# Variants of a nanobody against phosphoribosyl-ATP pyrophosphatase

The target, a bacterial phosphoribosyl-ATP pyrophosphatase: MDTIKKLFATIKQRQKYRPKESYTAELFKKGTDEITKKIGEEAIEVIIAGKNKDKEEITYEMADLWYHCLVLLAHSDITPEDIYGELEKRFK

The starting nanobody (VHH): QLQLVESGGGLVQAGGSMRLSCAASGSISYLGMGWHRQAPGKQRELVAAITRDGTKYDDSVKGRFTISRDNTKNTVYLQMNSLKVEDTAVYYCARYDMIIEEASYWGQGTQVTVSS

Predicted structure:
């Protein structure tokens, strides 16, 4: 199963149903400013992890960054497939 | 692979206190970590979680239990005060992801029995 597709589906469910005490639902409630702020914060954590040269930490923080990017995509009515399409153009 | 070992459980009288420990095989400083419990005949449930963004508690333990960690020892703690018979369960330490609200890399569990 495609893990990014599964994660994005979970994000979309949280966007639709807005369950209480859901971190994802709270991001959507606060909107673009909070979502983009979190992207910046997680990018900084990725930088720190990279400077630490800790493979496990890099993987963890990169996954958190990817997650918050996916939240922004969902908030903007964009899909991971749209990103894949953009990247594929670059191989041509 | 992350390995987690719980300790500190046992028998305690209602109203008493107990501290559980969870030793990790590697760094946990950047991870979300949590304690879950499973009472007889019930499903495993989240008791407390600790992440970079703070702590989270089940309503049934708020004000009585405190999750903490010591990153220098790669250890997570659960301080349990004012224990009730209803707190009787096997307690599990796990990596906890607050984003998808799922736990992984479970420890073996430690039994906590609260007698009246």
């Amino acid at each position: 199963m495609d893990t990014i597709k599964k994660l994005f589906a979970t994000i979309k469910q949280r966007q639709k149903y807005r369950p209480k005490e859901s971190y994802t639902a709270e991001l959507f409630k606060k909107g673009t400013d909070e979502i983009t702020k979190k992207i910046g914060e997680e990018a900084i954590e990725v930088i720190i992890a990279g400077k630490n040269k800790d493979k496990e930490e890099i993987t963890y923080e990169m996954a958190d960054l990817w997650y918050h990017c996916l939240v922004l995509l969902a908030h903007s009515d964009i899909t991971p497939e749209d990103i894949y399409g953009e990247l594929e153009k670059r191989f041509k | 692979q992350l390995q987690l070992v719980e300790s500190g459980g046992g028998l305690v009288q209602a109203g008493g206190s107990m501290r559980l420990s969870c030793a990790a095989s590697g760094s946990i400083s950047y991870l979300g970590m949590g304690w879950h419990r499973q009472a007889p005949g019930k499903q495993r449930e989240l008791v407390a979680a600790i992440t970079r963004d703070g702590t989270k508690y089940d309503d049934s333990v708020k004000g009585r239990f405190t999750i903490s960690r010591d990153n220098t020892k790669n250890t997570v703690y659960l301080q349990m005060n004012s224990l009730k018979v209803e707190d009787t369960a096997v307690y599990y330490c796990a990596r906890y992801d607050m984003i998808i609200e799922e736990a992984s890399y479970w420890g073996q569990g430690t039994q906590v029995t609260v007698s009246s």

Residues are numbered sequentially along each chain, not by an antibody scheme. Every structure and shift in binding described here was computed, and none was measured.

The site was mostly helical, with acidic, basic and aromatic side chains. In the starting design, Tyr30 of CDR1 lay against the target's Glu56, Glu57 and Tyr60. That target tyrosine also met the binder's Leu31 and Arg95 and shared a backbone hydrogen bond with its Gly32.

In CDR2, Arg52 formed salt bridges with the target's Glu42 and Glu61, and Asp53 paired with target Lys38. In CDR3, Ile99 rested on target Tyr67, and both Ile99 and Glu101 engaged target Arg14. This design was the first running best.

## Tyr30Gly and Gly32Ala

The Tyr30Gly, Gly32Ala mutant behaved in the model as a compromised binder. It could not be placed reliably on the target, so only the old contacts offered clues. Glycine removed the ring that had covered the target's Glu56, Glu57 and Tyr60, while alanine may have crowded the backbone hydrogen bond at position 32.

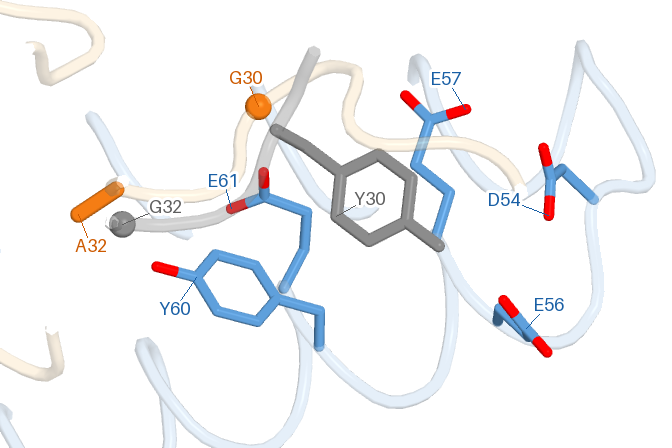
Tyr30Gly and Gly32Ala, with old side chains in gray, new ones in orange, and target residues, including Glu56, Glu57 and Tyr60, in blue. Each close-up shows one of several predicted models, with close polar atoms joined by dashes; the discussion ignores those that don't recur across predictions.

## Tyr30Leu and Ile99Asn

On this prediction, Tyr30Leu with Ile99Asn would make binding weaker. No dependable arrangement of the complex emerged. Leucine lacks the flat face that tyrosine had presented to the target, and polar asparagine was probably a poorer partner than isoleucine for target Tyr67.

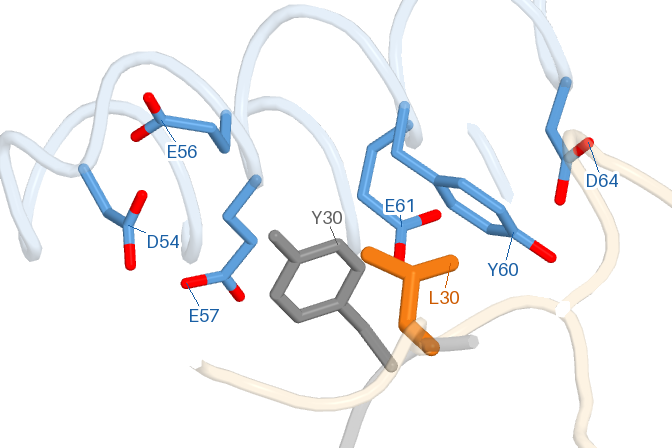
Tyr30Leu, laid onto the earlier design's pose, with target Glu56, Glu57 and Tyr60.

## Leu31Trp and Ile99Leu

Introduced together, Leu31Trp and Ile99Leu were a setback for predicted binding. The mutant's position on the target was uncertain. Tryptophan may have been too large for the space beside target Tyr60, or moving the branch point of residue 99 may have spoiled its fit against target Tyr67.

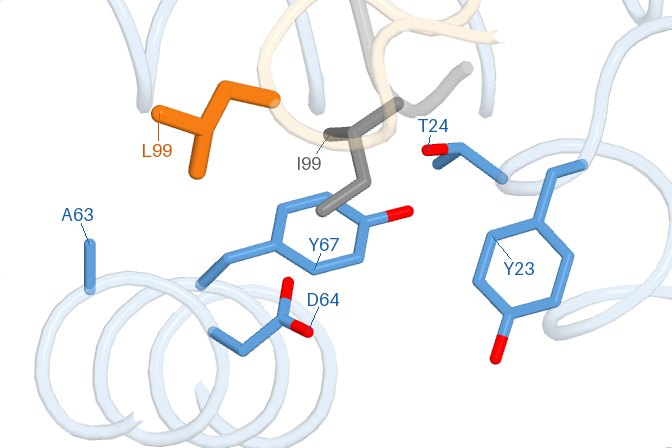
Ile99Leu with target Tyr23, Asp64 and Tyr67.

## Arg52Lys, Ile99Tyr and Glu101Ser

The mutant carrying Arg52Lys, Ile99Tyr and Glu101Ser was modelled as a poorer binder. Its contacts could not be assigned with confidence. Lysine kept the positive charge and tyrosine added bulk, while serine could not replace the salt bridge from Glu101 to target Arg14. That loss was a plausible cost, though it was not isolated.

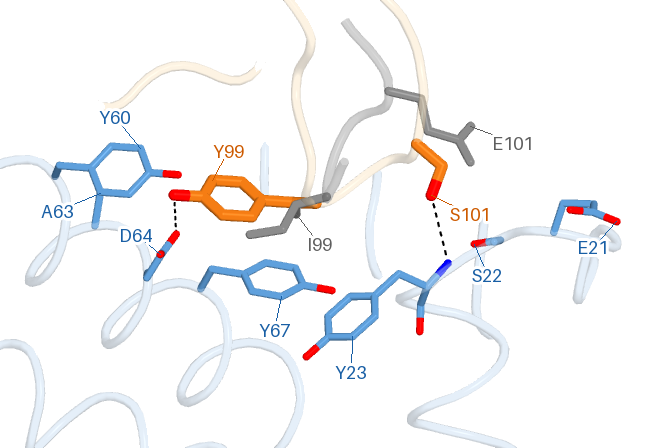
Ile99Tyr and Glu101Ser with target Glu21, Tyr23, Asp64 and Tyr67.

## Tyr30Thr and Ile99Phe

Tyr30Thr with Ile99Phe was predicted to weaken binding. The model settled on no trustworthy complex. Short threonine probably covered less of the target's Glu56, Glu57 and Tyr60 than tyrosine had, but its effect could not be separated from that of the new ring in CDR3.

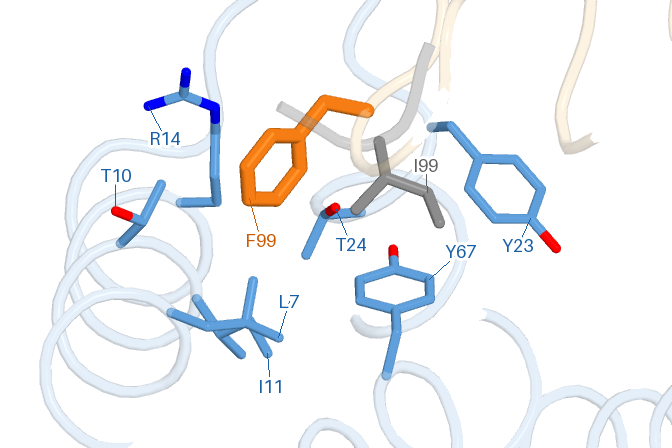
Ile99Phe with target Arg14, Tyr23 and Tyr67.

## Arg52Lys, Met98Pro and Ile100Leu

Together, Arg52Lys, Met98Pro and Ile100Leu were an improvement for predicted binding. Lys52 kept the salt bridges to the target's Glu42 and Glu61 and added its Asp64, suggesting that a compact charged tip suited this acidic cluster.

In CDR3, Pro98 only grazed target Tyr23, as methionine had, but may have stiffened the loop. Ile100 had scarcely reached the target's Leu7 and Arg14, whereas Leu100 packed against the former and made a backbone hydrogen bond to the latter. The binder's Glu101 also gained a hydrogen bond to the backbone of target Tyr23. No change could be credited alone, and all three passed into the new running best.

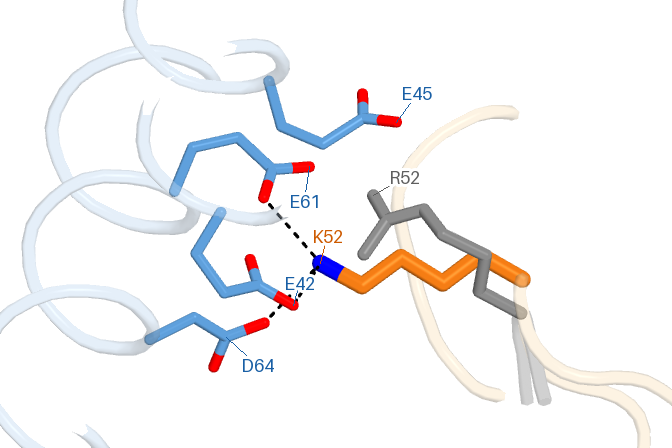
Arg52Lys with target Glu42, Glu45, Glu61 and Asp64.

## Ile99Phe

The Ile99Phe mutant behaved as an improved binder in the calculation. In the running best, Ile99 lay against the target's Tyr23, Asp64 and Tyr67. Phenylalanine kept these partners, reached target His68 and made backbone hydrogen bonds to target Thr24 and Tyr67. The binder's Leu100 also settled against that Tyr67.

A ring apparently filled this aromatic pocket better, and Phe99 was carried forward. The same change had lost alongside Tyr30Thr, perhaps because of that companion or because the surrounding binder differed.

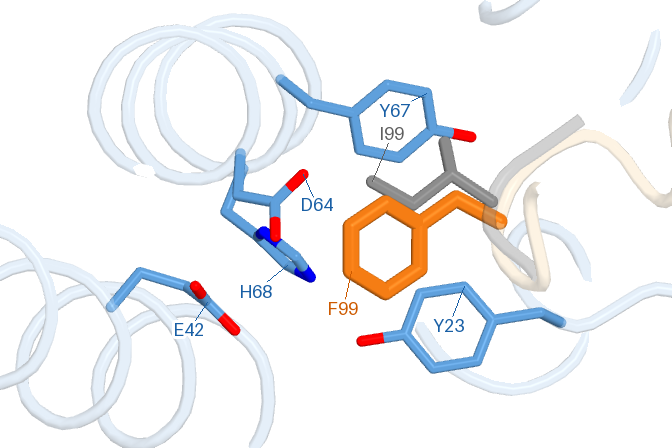
Ile99Phe with target Tyr23, Asp64, Tyr67 and His68.

## Asp53Glu and Phe99Ala

By the model's estimate, Asp53Glu with Phe99Ala would make binding weaker. Asp53 by now only brushed target Lys38. The longer glutamate restored that salt bridge but approached the like charges of target Glu41 and Glu42. Alanine lost the packing against target Asp64 and His68, and the binder's Leu100 slipped off target Tyr67. An underfilled pocket seemed the likelier cost.

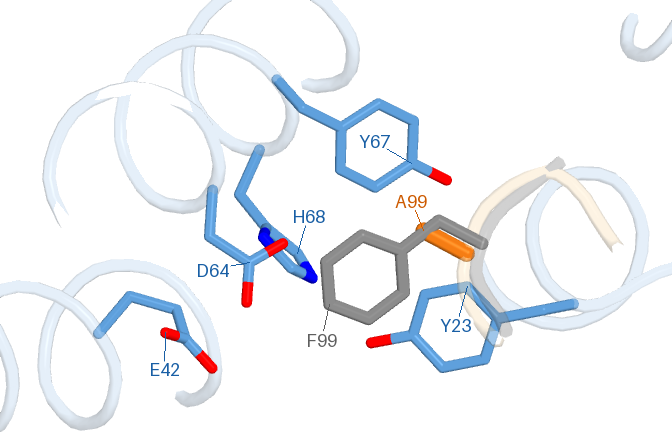
Phe99Ala with target Tyr23, Asp64, Tyr67 and His68.

## Pro98Leu, Phe99Arg and Leu100Ser

Introduced into CDR3, Pro98Leu, Phe99Arg and Leu100Ser were a severe setback for predicted binding. No reliable binding geometry was found. The loop had lost at once its rigid proline, its ring in the pocket and its hydrophobic contact with target Leu7 and Tyr67, and any of these losses might have contributed.

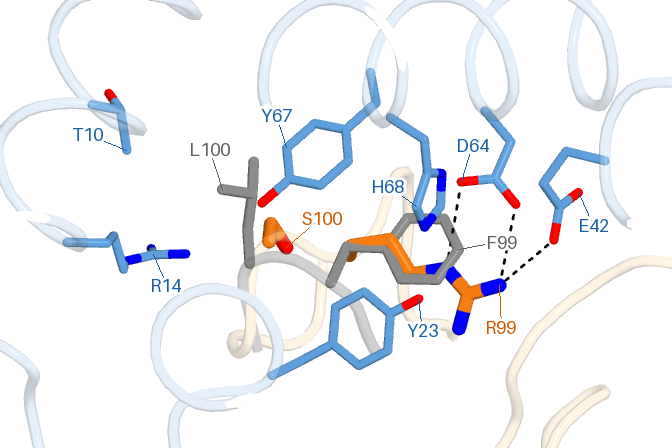
Phe99Arg and Leu100Ser with target Arg14, Tyr23, Asp64 and Tyr67.

## Leu100Trp

The Leu100Trp mutant was modelled as a badly compromised binder. Tryptophan still touched target Leu7 but no longer target Tyr67, and the neighboring Phe99 traded its backbone hydrogen bond to that tyrosine for one to target Arg14. The bulky indole probably did not fit where leucine had, and so displaced the loop.

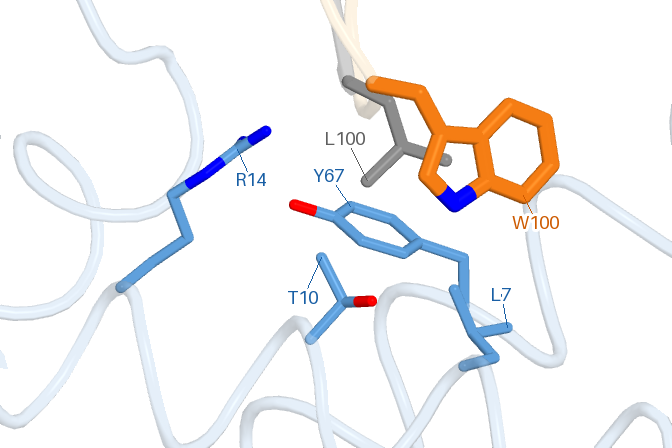
Leu100Trp with target Leu7, Thr10, Arg14 and Tyr67.

## Asp53Arg and Glu101Ser

On this prediction, Asp53Arg with Glu101Ser would loosen binding. Arginine formed salt bridges with target Glu41 and Glu42 but sat near the positive target Lys38. Serine gave up the links to target Arg14 and the backbone of target Tyr23. The binder's Phe99 and Leu100 also lost contacts with target Tyr67, and its Lys52 left target Glu45. The new ion pairs apparently did not repay these costs.

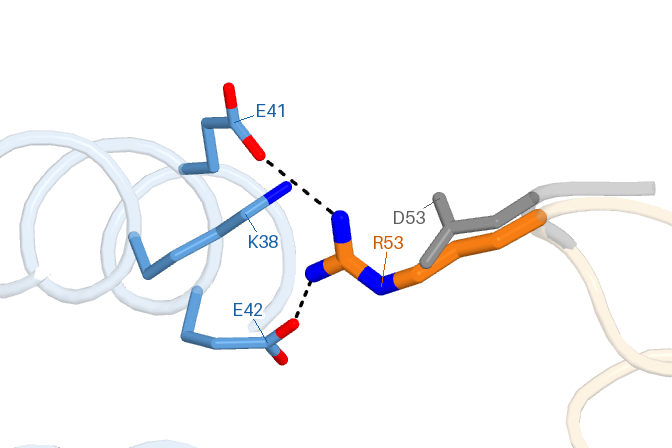
Asp53Arg with target Lys38, Glu41 and Glu42.

## Tyr30Asp, Leu31Phe and Arg95Lys

In combination, Tyr30Asp, Leu31Phe and Arg95Lys were a major setback for computed binding. The complex was too uncertain to show new contacts. All three original residues had leaned on target Tyr60, and aspartate would also have brought a negative charge toward target Glu56 and Glu57. Lost packing and repulsion were both plausible causes.

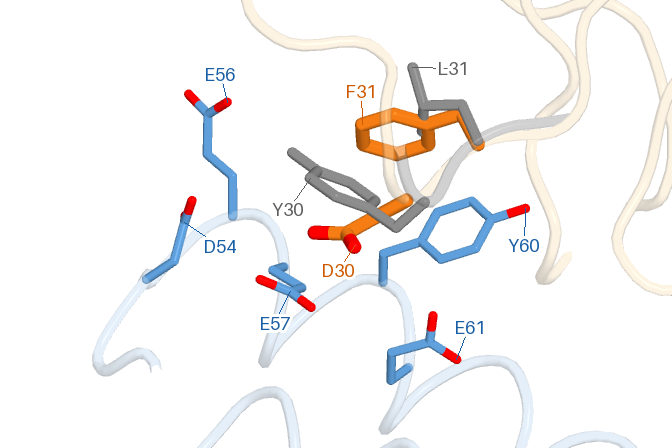
Tyr30Asp and Leu31Phe, laid onto the earlier design's pose, with target Glu56, Glu57 and Tyr60.

## Leu100Val

The Leu100Val mutant behaved in the model as a far poorer binder. Valine stayed against target Tyr67 and made a backbone hydrogen bond to target Arg14, but it no longer reached target Leu7. The binder's Lys52 also lost its packing with target Glu45. Taken with the tryptophan result, this suggested that position 100 needed the length and shape to span the target's Leu7 and Tyr67.

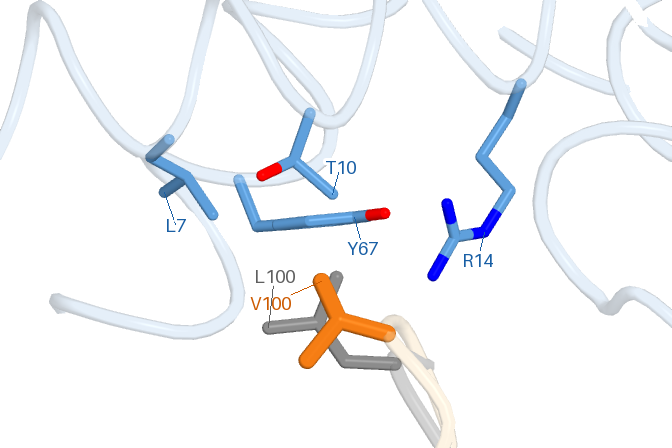
Leu100Val with target Leu7, Arg14 and Tyr67.

## Phe99Arg and Glu101Asn

Phe99Arg with Glu101Asn was predicted to leave binding about the same. Arginine preserved packing against the target's Tyr23, Tyr67 and His68 and added salt bridges to its Glu42 and Asp64. Asn101, unlike glutamate, found no lasting partner, and the binder's Lys52 and Leu100 lost some packing. Gains at the pocket's acidic edge may have offset these losses. Neither change was kept.

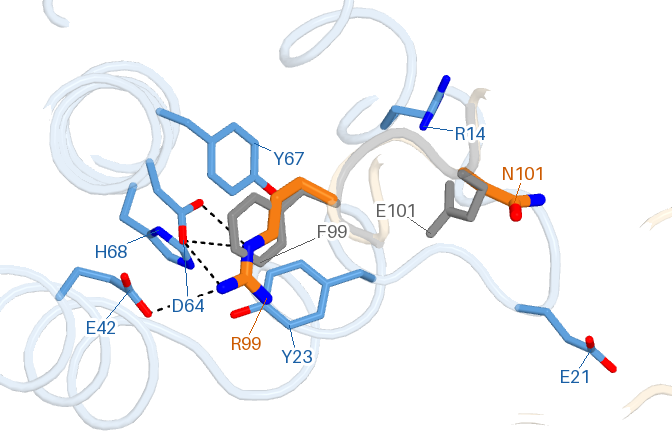
Phe99Arg and Glu101Asn with target Arg14, Tyr23, Glu42 and Asp64.

## Asp53Glu and Phe99Tyr

Introduced into the running best, Asp53Glu and Phe99Tyr improved predicted binding. Tyrosine retained the ring's packing and added a hydrogen bond to target Glu42, with backbone hydrogen bonds now going to target Arg14 and Thr24. Glu53 turned a glancing contact with target Lys38 into a salt bridge and lay against target Tyr23, although it neared the like charge of target Glu42. The binder's Lys52 lost its contact with target Glu45.

Both changes entered the running best. Because Glu53 had also accompanied Ala99 in the same background, tyrosine was clearly favored over alanine, but the gain over the previous running best could not be assigned to either change.

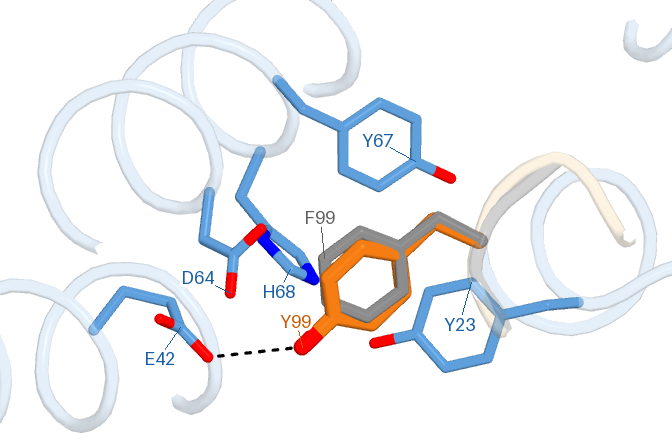
Phe99Tyr with target Tyr23, Glu42, Asp64, Tyr67 and His68.

## Arg95Tyr, Pro98Leu and Tyr99Phe

The mutant with Arg95Tyr, Pro98Leu and Tyr99Phe was computed to be a severely compromised binder. It found no convincing placement. Phenylalanine lacked a hydroxyl to offer target Glu42, tyrosine at 95 may have fitted poorly against target Tyr60, and leucine removed proline's constraint on the loop.

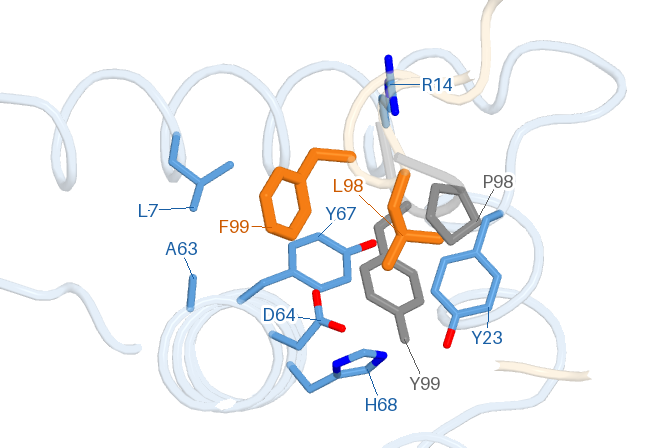
Tyr99Phe and Pro98Leu with target Arg14, Tyr23, Asp64 and Tyr67.

## Pro98Leu

On this prediction, Pro98Leu alone would make binding much weaker. Leucine packed against target Tyr23, which proline had only skimmed, and the binder's Tyr99 gained a hydrogen bond to target Asp64 while losing its backbone bond to target Thr24. These contacts did not explain so large a drop. Proline may have held CDR3 in a shape ready to bind, which could also partly account for both earlier losses involving Pro98Leu.

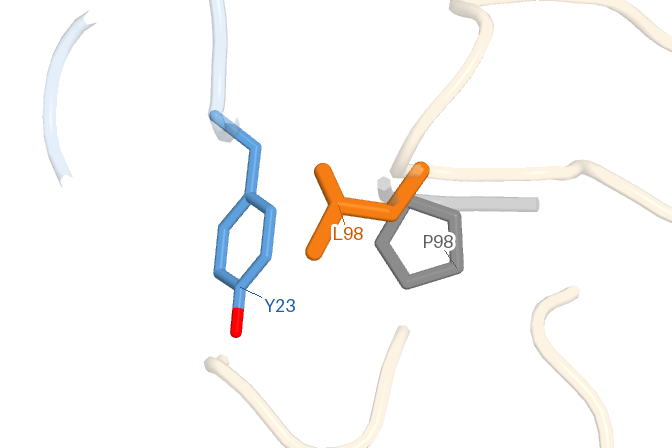
Pro98Leu with target Tyr23.

## The best design and what the target favors

The best design of the series carried Arg52Lys, Asp53Glu, Met98Pro, Ile99Tyr and Ile100Leu. It ranked far above the start in predicted binding, and its interface was modelled with confidence.

Its sequence: QLQLVESGGGLVQAGGSMRLSCAASGSISYLGMGWHRQAPGKQRELVAAITKEGTKYDDSVKGRFTISRDNTKNTVYLQMNSLKVEDTAVYYCARYDPYLEEASYWGQGTQVTVSS

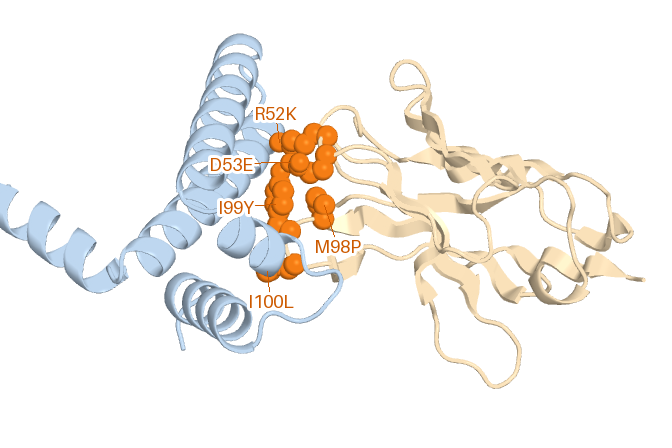
The whole final complex, with the target in pale blue, the binder in pale orange and the side chains that differ from the start as orange spheres.

The predictions favored a CDR3 with proline at 98, a large side chain at 99 and leucine at 100. Position 99 did best with a ring among the target's Tyr23, Tyr67 and His68, and tyrosine could also bond to target Glu42. Arginine there was tolerated in one combination. At 100, leucine against target Leu7 was strongly preferred to both smaller valine and larger tryptophan.

Around this core, the favored design matched charges, with Lys52 among the target's Glu42, Glu61 and Asp64, Glu53 beside target Lys38, and Glu101 beside target Arg14. It also kept the binder's Tyr30, Leu31, Gly32 and Arg95 around target Tyr60. These preferences were less certain, because those positions were only changed in combination.

The clearest changes to avoid were replacing Pro98 with leucine and resizing Leu100. More tentatively, the predictions argued against a small residue at 99, removing the charge at 101 and stripping the ring from position 30.